# One nanobody, one phosphoribosyltransferase: a trial-by-trial walk through the interface

The target is a phosphoribosyltransferase from Atribacterota, possibly one domain of a longer protein. The binder is a nanobody of 112 residues. Both chains are numbered sequentially as shown, so the nanobody positions won't match the usual antibody schemes.

Target: MGGSQEGTLVERISWDDFAARVQVLLPLLQGWNPDCIVAVNAEGLLLGGLVNRILQKEVRTMGVREEPWEILWEGIGNLQGKRVAMVSGRFLRESTQEKIEAFLKDRGALSVLKMVILGRKGDYSCFPEKTEKTLFPWEEHATR

Starting nanobody: EVQLVESGGGLVQAGGSLRLSCVASGITDDDNILAWYRQPPGNERDWVATISKGRTFYADSVKGRFTVSRDNAKNTLYLQMNSLEPEDTATYYCWDHYDNIWGQGTLVTVSS

Co-folded model of the target and the binder:
Amino acid sequence: MGGSQEGTLVERISWDDFAARVQVLLPLLQGWNPDCIVAVNAEGLLLGGLVNRILQKEVRTMGVREEPWEILWEGIGNLQGKRVAMVSGRFLRESTQEKIEAFLKDRGALSVLKMVILGRKGDYSCFPEKTEKTLFPWEEHATR
Amino acid sequence: EVQLVESGGGLVQAGGSLRLSCVASGITDDDNILAWYRQPPGNERDWVATISKGRTFYADSVKGRFTVSRDNAKNTLYLQMNSLEPEDTATYYCWDHYDNIWGQGTLVTVSS
């Protein structure tokens, strides 16, 4: 009979939490040894910036829209023979990541490792166990 | 729910060898990342080795001396530690990236 539970708690990730998860994944990227990083959209730039403090690789960027699918801009150029670490944010669907990978391979990429912020997608995810309900440190409280 | 249990720690003399085991209570698929970390007394937890999709990666300090492997049939992660040095003294933890779960640790003490 009772009413609902008091309040709704939204899980928050602190900057320290985010940095710690990136830190755990950095050795995998270092061992893979990319020739360059391709950062996709704003959250890809955020993740790419964090990992590149250590990797110190060339960074190239692109922006995409999923619906409708469109490459909005790209500074990719020729990737002939390069090992590319593609980094992207929380919400790019796996099908979109495959389209981007195909684009990069068309530009000559030898291989593409896909790193994402959220969910069980790509090759490595910072938060494979979290959902879209999770607030990240660059966000304001959604329930305010 | 996945639980991780490390075993195989103990006292060993410098130059010796030790094999650590980490038994997972749940299913770990091929996409998961499994790793060993260690925490020396009074220090932060440091990465040691990772295995993912059949590929292995090592911290520079253990490369050539330590080998990580997994037995999927037994849901077990191993760390073979050879040529141990006093600086390898630490509590060793296994980590499951998929569920963000740590084991409780097993102590390794390397005496000179």

Every structure and every shift in binding below was computed; nothing was measured at the bench.

In its starting pose, the nanobody sat across two kinds of surface. One was a greasy helical patch on the target (V24, P27, L28, G31), met by the binder's Y37 and W47 from the framework, I33 from CDR1, and T50 and F57 from CDR2. The other was a polar, charged loop (R120 to E129), met mostly by CDR3: D99 paired with R120, and H97 bonded to the backbone of S125. In CDR2, K53 paired with the target's D123, while R55 sat close to R83, a like charge.

Each trial changed the incumbent, meaning the best design so far.

## Trial 1: G54L + F57Y + H97N

Two changes fell in CDR2 and one in CDR3. G54 had no steady contact with the target, F57 lay against L28 and G31, and H97 bonded to the backbone of S125 and touched P128.

Prediction: probably a neutral change, so the incumbent stayed as it was. N97 kept both of the histidine's contacts, and L54 still found nothing steady. Y57 moved to W32, L113 and D123, with a hydrogen bond to D123. The pose shifted, though, and D99 lost its salt bridge with R120. The gains and losses may simply have cancelled.

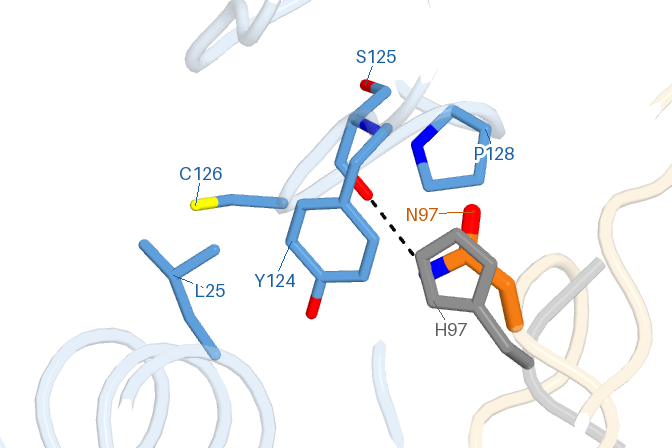
H97N with the old side chain in gray, the new one in orange and the target's residues in blue, including Y124, S125 and P128. Dashes in these pictures mark polar contacts in a single prediction; only those that persist from model to model count as bonds in the text.

## Trial 2: I33L + R55G + Y98K

I33 in CDR1 rested on L28 and Y124. R55 in CDR2 was the arginine near the target's R83. Y98 in CDR3 lay on R120 and also held it through a backbone hydrogen bond.

Predicted summary for I33L + R55G + Y98K: a setback, and the incumbent was kept. The variant had no dependable modelled pose, so there are no new contacts to read. One plausible factor is Y98K, which put a positive charge where the binder had faced the positive R120, but the three changes can't be separated.

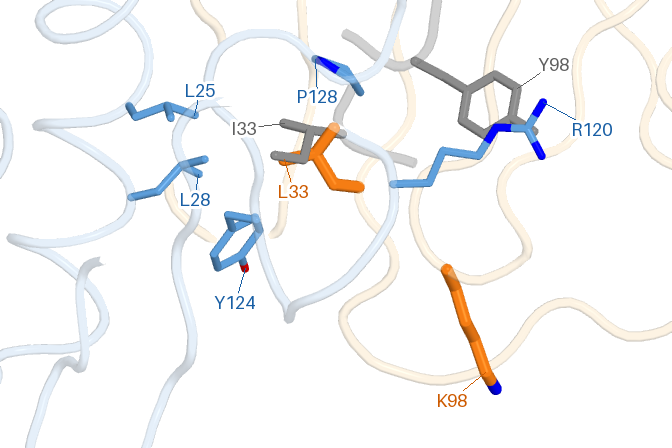
I33L and Y98K, drawn with target residues L28, R120 and Y124.

## Trial 3: S52A + R55K

Both changes were in CDR2. S52 made only marginal contact with Y124, and R55 sat near R83.

The S52A + R55K variant was predicted to lose affinity for the target, and it was not carried forward. Its placement was too uncertain to compare contacts. Lysine is as positive as arginine, so R55K probably did nothing to ease the like charge at R83. That doesn't explain why the design got worse.

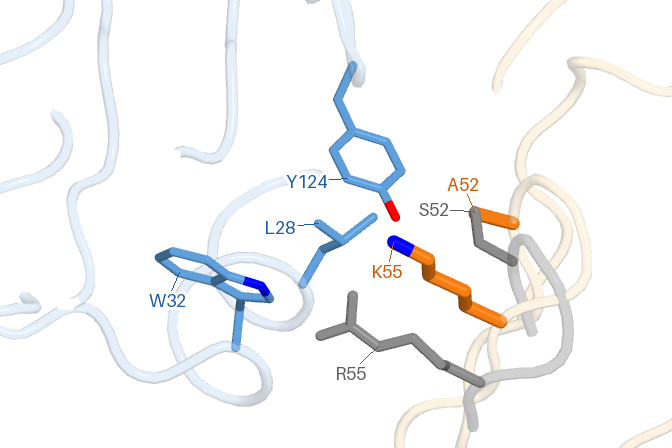
S52A and R55K, drawn with target residues L28, W32 and Y124.

## Trial 4: T50M + F57Y

This was another CDR2 pair. T50 touched L28, and F57 lay against L28 and G31.

Against the target, the T50M + F57Y form was predicted to perform better than the incumbent, so both changes were carried forward. M50 reached P27 as well as L28, while Y57 kept L28 but no longer touched G31. Tyrosine preserves the aromatic ring, which probably suits this greasy patch. Beyond that, the contacts don't show where the gain came from, or which change brought it.

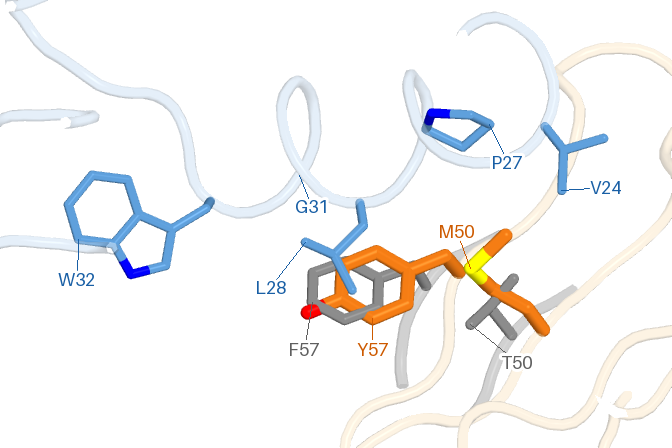
T50M and F57Y, drawn with target residues P27, L28, G31 and W32.

## Trial 5: H97G + Y98N

Both changes were in CDR3. In the new incumbent, H97 touched L25 and P128 and bonded to the backbone of S125. Y98 held R120 through its own backbone.

Prediction: probably a much worse binder, so the incumbent stood. No trustworthy pose came out for the variant. Glycine has no side chain with which to replace the histidine's contacts, and asparagine has no aromatic ring, so the likely reason is lost side-chain surface in CDR3. The shares of the two changes remain unknown.

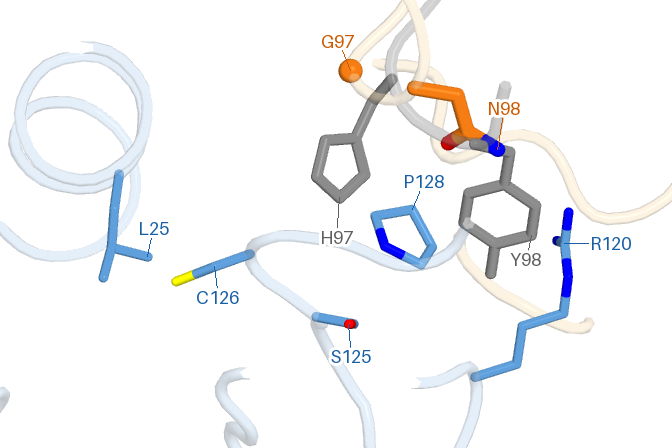
H97G and Y98N, drawn with target residues L25, R120, S125 and P128.

## Trial 6: I33V + K53H + H97W

This trial touched all three CDRs. I33 rested on L28 and Y124, K53 lay on Y124, and H97 had the contacts described in trial 5.

Predicted summary for I33V + K53H + H97W: a setback, with nothing carried forward. The modelled pose was again too unsure to interpret. Tryptophan is much bulkier than histidine, and position 97 may not have had room for it. That is only a guess, since the other two changes came along with it.

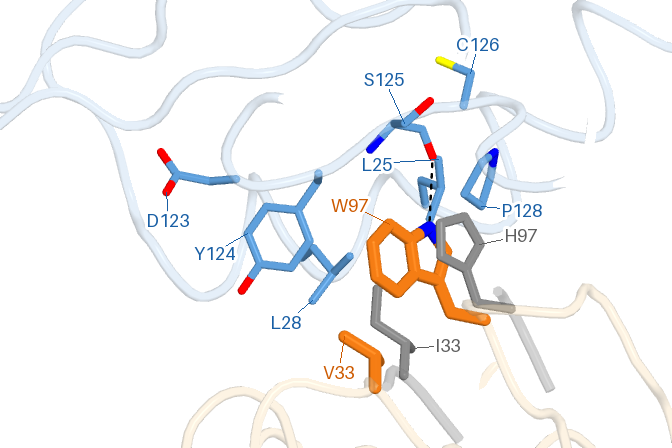
I33V and H97W, drawn with target residues L28, Y124, S125 and P128.

## Trial 7: K53R + R55E + Y98W

K53 lay on Y124, R55 had no steady contact in this pose, and Y98 held R120 through its backbone.

The K53R + R55E + Y98W variant was predicted to gain affinity for the target, and all three changes were carried forward. R53 formed a salt bridge with D123. W98 kept the backbone bond to R120 and spread over R120, D123 and P128. E55 still touched nothing steadily. The pose shifted, and W95 picked up L25 and L28. The wider aromatic surface at 98 probably helped, though the trial doesn't isolate it.

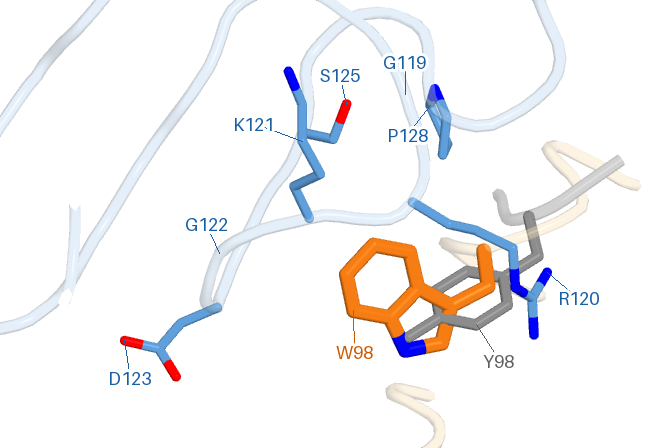
Y98W, drawn with target residues R120, K121, D123 and P128.

## Trial 8: I33N + H97V + W98N

I33 touched Y124. H97 lay on Y124 and S125 and bonded to the latter's backbone. W98 covered R120, D123 and P128.

Against the target, the I33N + H97V + W98N form was predicted to perform far worse than the incumbent, which stayed in place. N33 and N98 did form new hydrogen bonds to the target's backbone, at D123 and at G122 and D123. V97 lost its bond to S125 and moved to L28 and Y124. The new polar contacts probably didn't make up for the lost tryptophan surface.

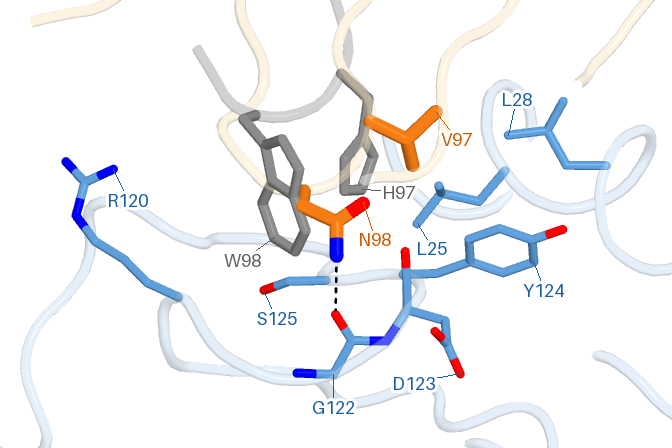
H97V and W98N, drawn with target residues L28, R120, G122, D123 and Y124.

## Trial 9: R53Q + H97F

R53 in CDR2 held the salt bridge with D123. H97 in CDR3 had its contacts with Y124 and S125.

Prediction: probably a much worse binder, and neither change was kept. The variant's pose couldn't be relied on. Glutamine is uncharged, so it can't form a salt bridge with D123, and phenylalanine's side chain can't hydrogen-bond to the backbone of S125. Lost polar pairing is therefore the likely cause, with the blame undivided.

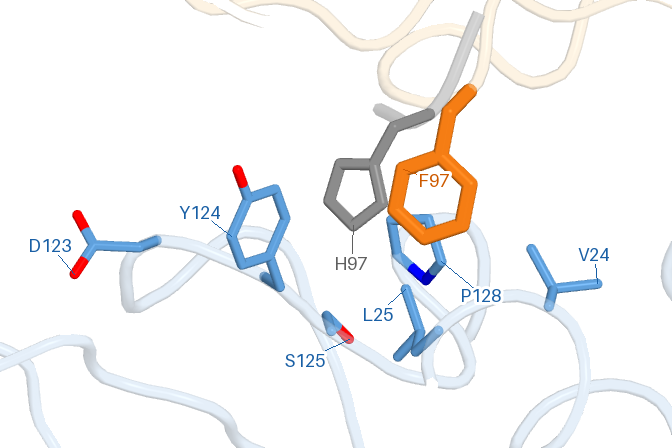
H97F, drawn with target residues L25, Y124, S125 and P128.

## Trial 10: M50T

This single change put the starting residue back at position 50 in CDR2, where M50 lay on L28.

Predicted summary for M50T: a neutral change, so the incumbent kept its methionine. T50 made only marginal contact with L28. Losing most of that contact cost nothing noticeable, which suggests that the methionine's extra greasy surface was worth little here.

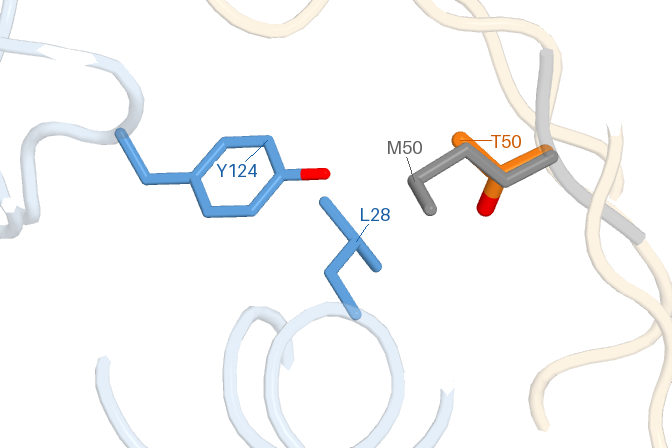
M50T, drawn with target residues L28 and Y124.

## Trial 11: R53L + W95I + W98D

R53 paired with D123. In CDR3, W95 lay on V24, L25 and L28, and W98 covered R120, D123 and P128.

The R53L + W95I + W98D variant was predicted to lose a great deal of affinity for the target, and the incumbent stood. No reliable pose was available for comparison. The trial removed a positive charge and two large aromatic side chains at once, a likely enough cause, but it can't rank the three losses.

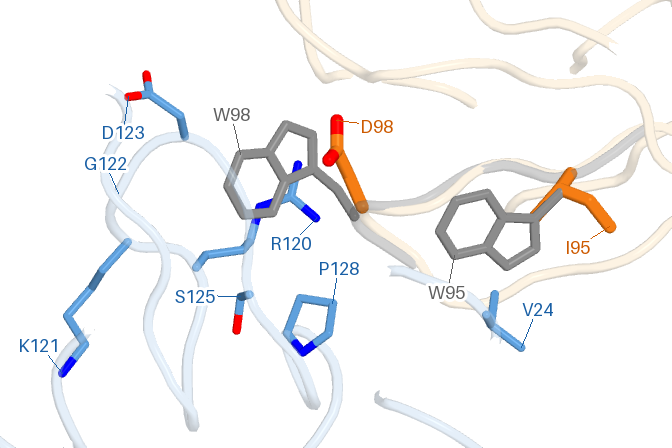
W95I and W98D, with the variant laid onto the earlier design's pose, drawn with target residues V24, R120, D123 and P128.

## Trial 12: H97Q + D99W

Both changes were in CDR3. H97 touched Y124 and S125 and bonded to the latter's backbone, while D99 held the salt bridge with R120.

Against the target, the H97Q + D99W form was predicted to perform worse than the incumbent, so neither change went forward. Q97 still bonded to the backbone of S125, and to that of C126 too. W99 only grazed E129, and W95 lost L25 and L28. Tryptophan carries no charge to pair with R120, so D99W is the likelier culprit.

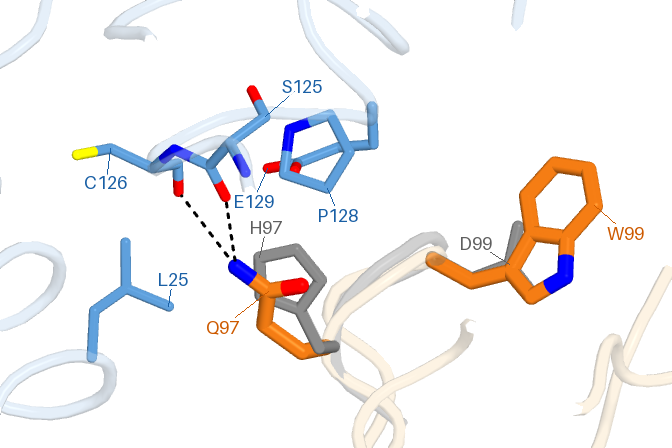
H97Q and D99W, with the old binder laid onto the new pose, drawn with target residues S125, C126, P128 and E129.

## Trial 13: I33L + H97N + D99E

I33 touched Y124, H97 sat on Y124 and S125 with its backbone bond, and D99 paired with R120.

Prediction: probably a better binder, and all three changes were carried forward. Each new residue kept the listed contacts of the old one, including E99's salt bridge with R120. The pose shifted: W47 reached W32, M50 reached L113, and S52 bonded to D123, while R53 lost its salt bridge with D123. Keeping the acid at 99 fits the positive R120, but the contacts don't explain the gain itself.

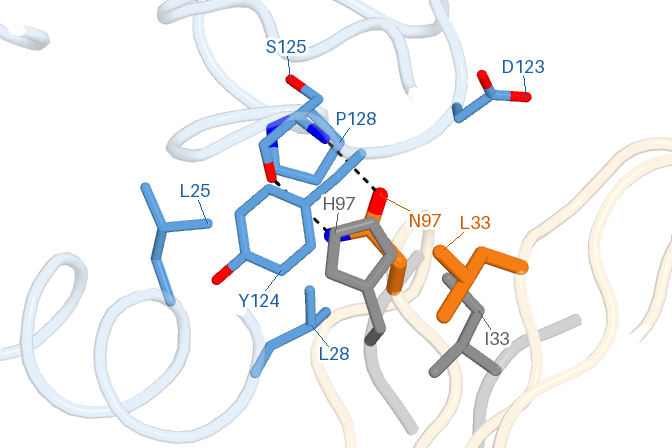
I33L and H97N, drawn with target residues L28, D123, Y124 and S125.

## Trial 14: L33M + S52N + N97M

L33 touched Y124, S52 bonded to D123, and N97 lay on Y124 and S125 and bonded to the backbone of S125.

Predicted summary for L33M + S52N + N97M: a setback, and the incumbent remained. M33 gained L28, but N52 only brushed Y124, and M97 swapped S125 for L25. Methionine can't readily replace asparagine's hydrogen bond, which probably hurt at 97. R53 regained D123 in this pose, evidently not enough to compensate.

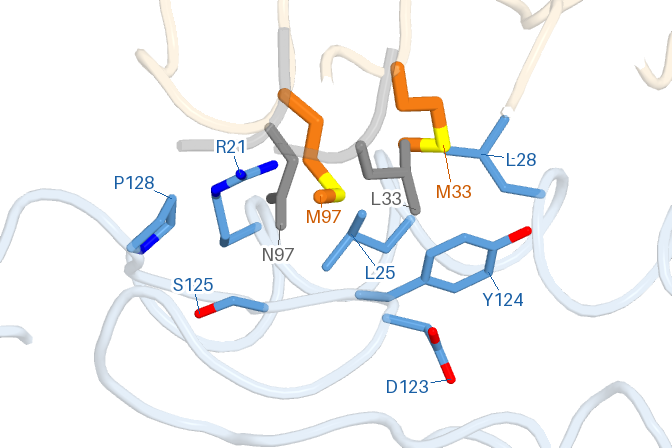
L33M and N97M, drawn with target residues L25, L28, Y124 and S125.

## Trial 15: M50T + S52N + G54L

All three changes were in CDR2. M50 lay on L28 and L113, S52 bonded to D123, and G54 had no steady contact.

The M50T + S52N + G54L variant was predicted to gain affinity for the target, and all three changes were carried forward. T50 made only slight contact with L28 and Y124, and N52 bonded to Y124. L54 now lay on W32 and L113, contacts it had lacked in trial 1. Greasy leucine on that greasy pair is a plausible source of the gain, though not an isolated one.

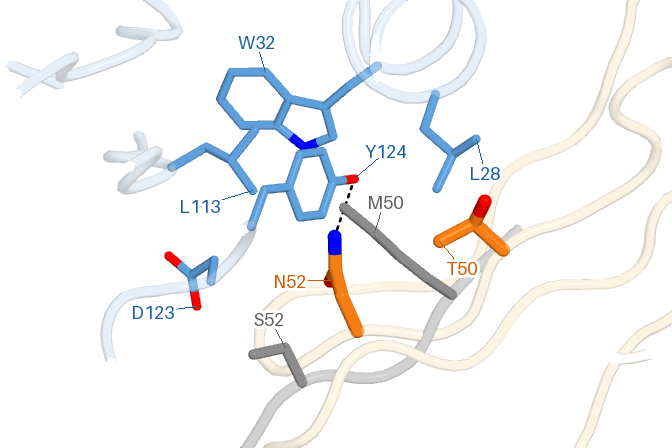
M50T and S52N, drawn with target residues L28, W32, L113, D123 and Y124.

## Trial 16: Y57R

This was a single change in CDR2. Y57 lay on L28, G31 and W32, and its side chain bonded to Y124 and to the backbone of L28.

Against the target, the Y57R form was predicted to perform far worse than the incumbent, which kept its tyrosine. R57 held on to W32 alone and came close to R83. The pose shifted, and R53 lost its salt bridge with E101. Replacing an aromatic ring with a positive charge near another positive charge probably explains the drop.

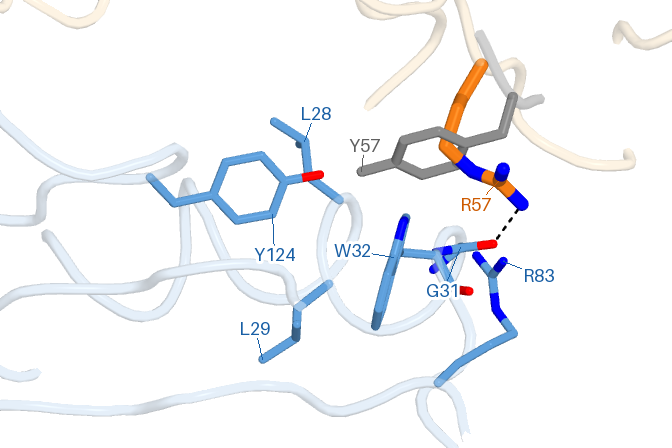
Y57R, drawn with target residues L28, G31, W32, R83 and Y124.

## Trial 17: L33H

This was a single change in CDR1, where L33 lay on L28 and Y124.

Prediction: probably a better binder, so H33 was carried forward. The histidine itself only grazed G122 and D123. Elsewhere, Y37 moved from L28 to V24, T50 settled on L28, and R53 lay against D123. The contacts at position 33 don't account for the improvement.

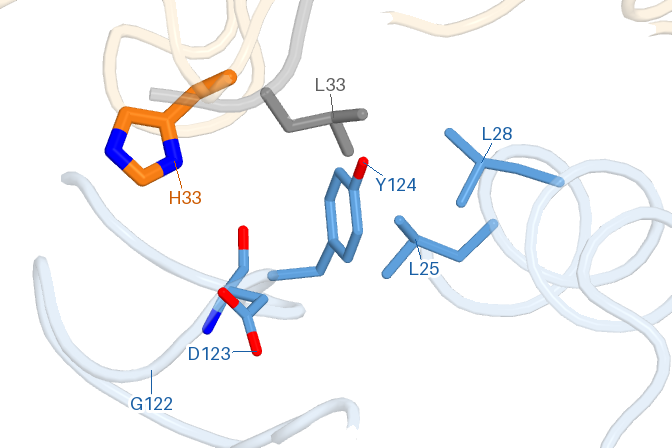
L33H, drawn with target residues L28, G122, D123 and Y124.

## The final design

The incumbent after trial 17 was the overall best, predicted to bind far better than the start. It differed by I33H, S52N, K53R, G54L, R55E, F57Y, H97N, Y98W and D99E.

Final nanobody: EVQLVESGGGLVQAGGSLRLSCVASGITDDDNHLAWYRQPPGNERDWVATINRLETYYADSVKGRFTVSRDNAKNTLYLQMNSLEPEDTATYYCWDNWENIWGQGTLVTVSS

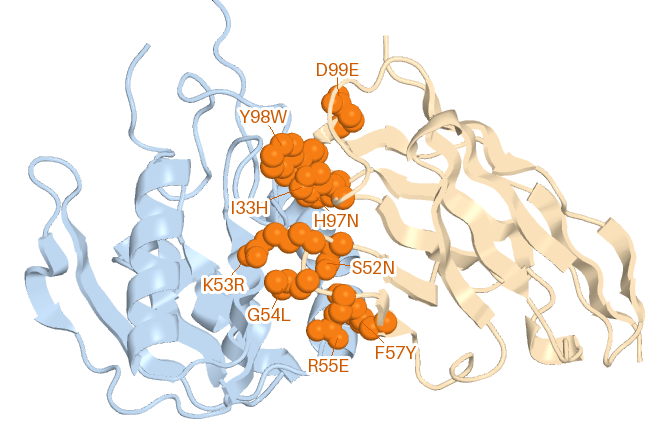
The whole final complex, with the target in pale blue, the binder in pale orange, and the side chains that differ from the start as orange spheres.

## What this target wants from a binder

The predictions favor an aromatic residue at 57, against L28, G31 and W32. Y57R is the cleanest evidence, because it was tested alone. Leucine at 54 can add to this patch when the pose brings it onto W32 and L113. Position 50 is forgiving: threonine and methionine came out level when swapped alone.

For the charged part of the surface, they favor arginine at 53, near D123 and E101, and an acid at 99, facing R120. Glutamate at 55 paired with R83 in the final model. Evidence at all three positions comes from combined changes, so it is suggestive only.

In CDR3, tryptophan at 98 looks best, and asparagine, aspartate or lysine there appeared only in designs that fared worse. Position 97 seems to want a modest polar side chain that can reach the backbone of S125. Asparagine did well, while glycine and the greasy replacements all sat in losing combinations. W95 is probably worth keeping, on the strength of one combined trial.

Positions 33 and 52 are harder to read. Histidine at 33 helped on its own, for no visible reason, and asparagine at 52 appeared in both a losing and a winning set.

Above all, the predictions advise against putting positive charge near R83 or R120, and against giving up aromatic surface at 57 or 98 for small or charged side chains.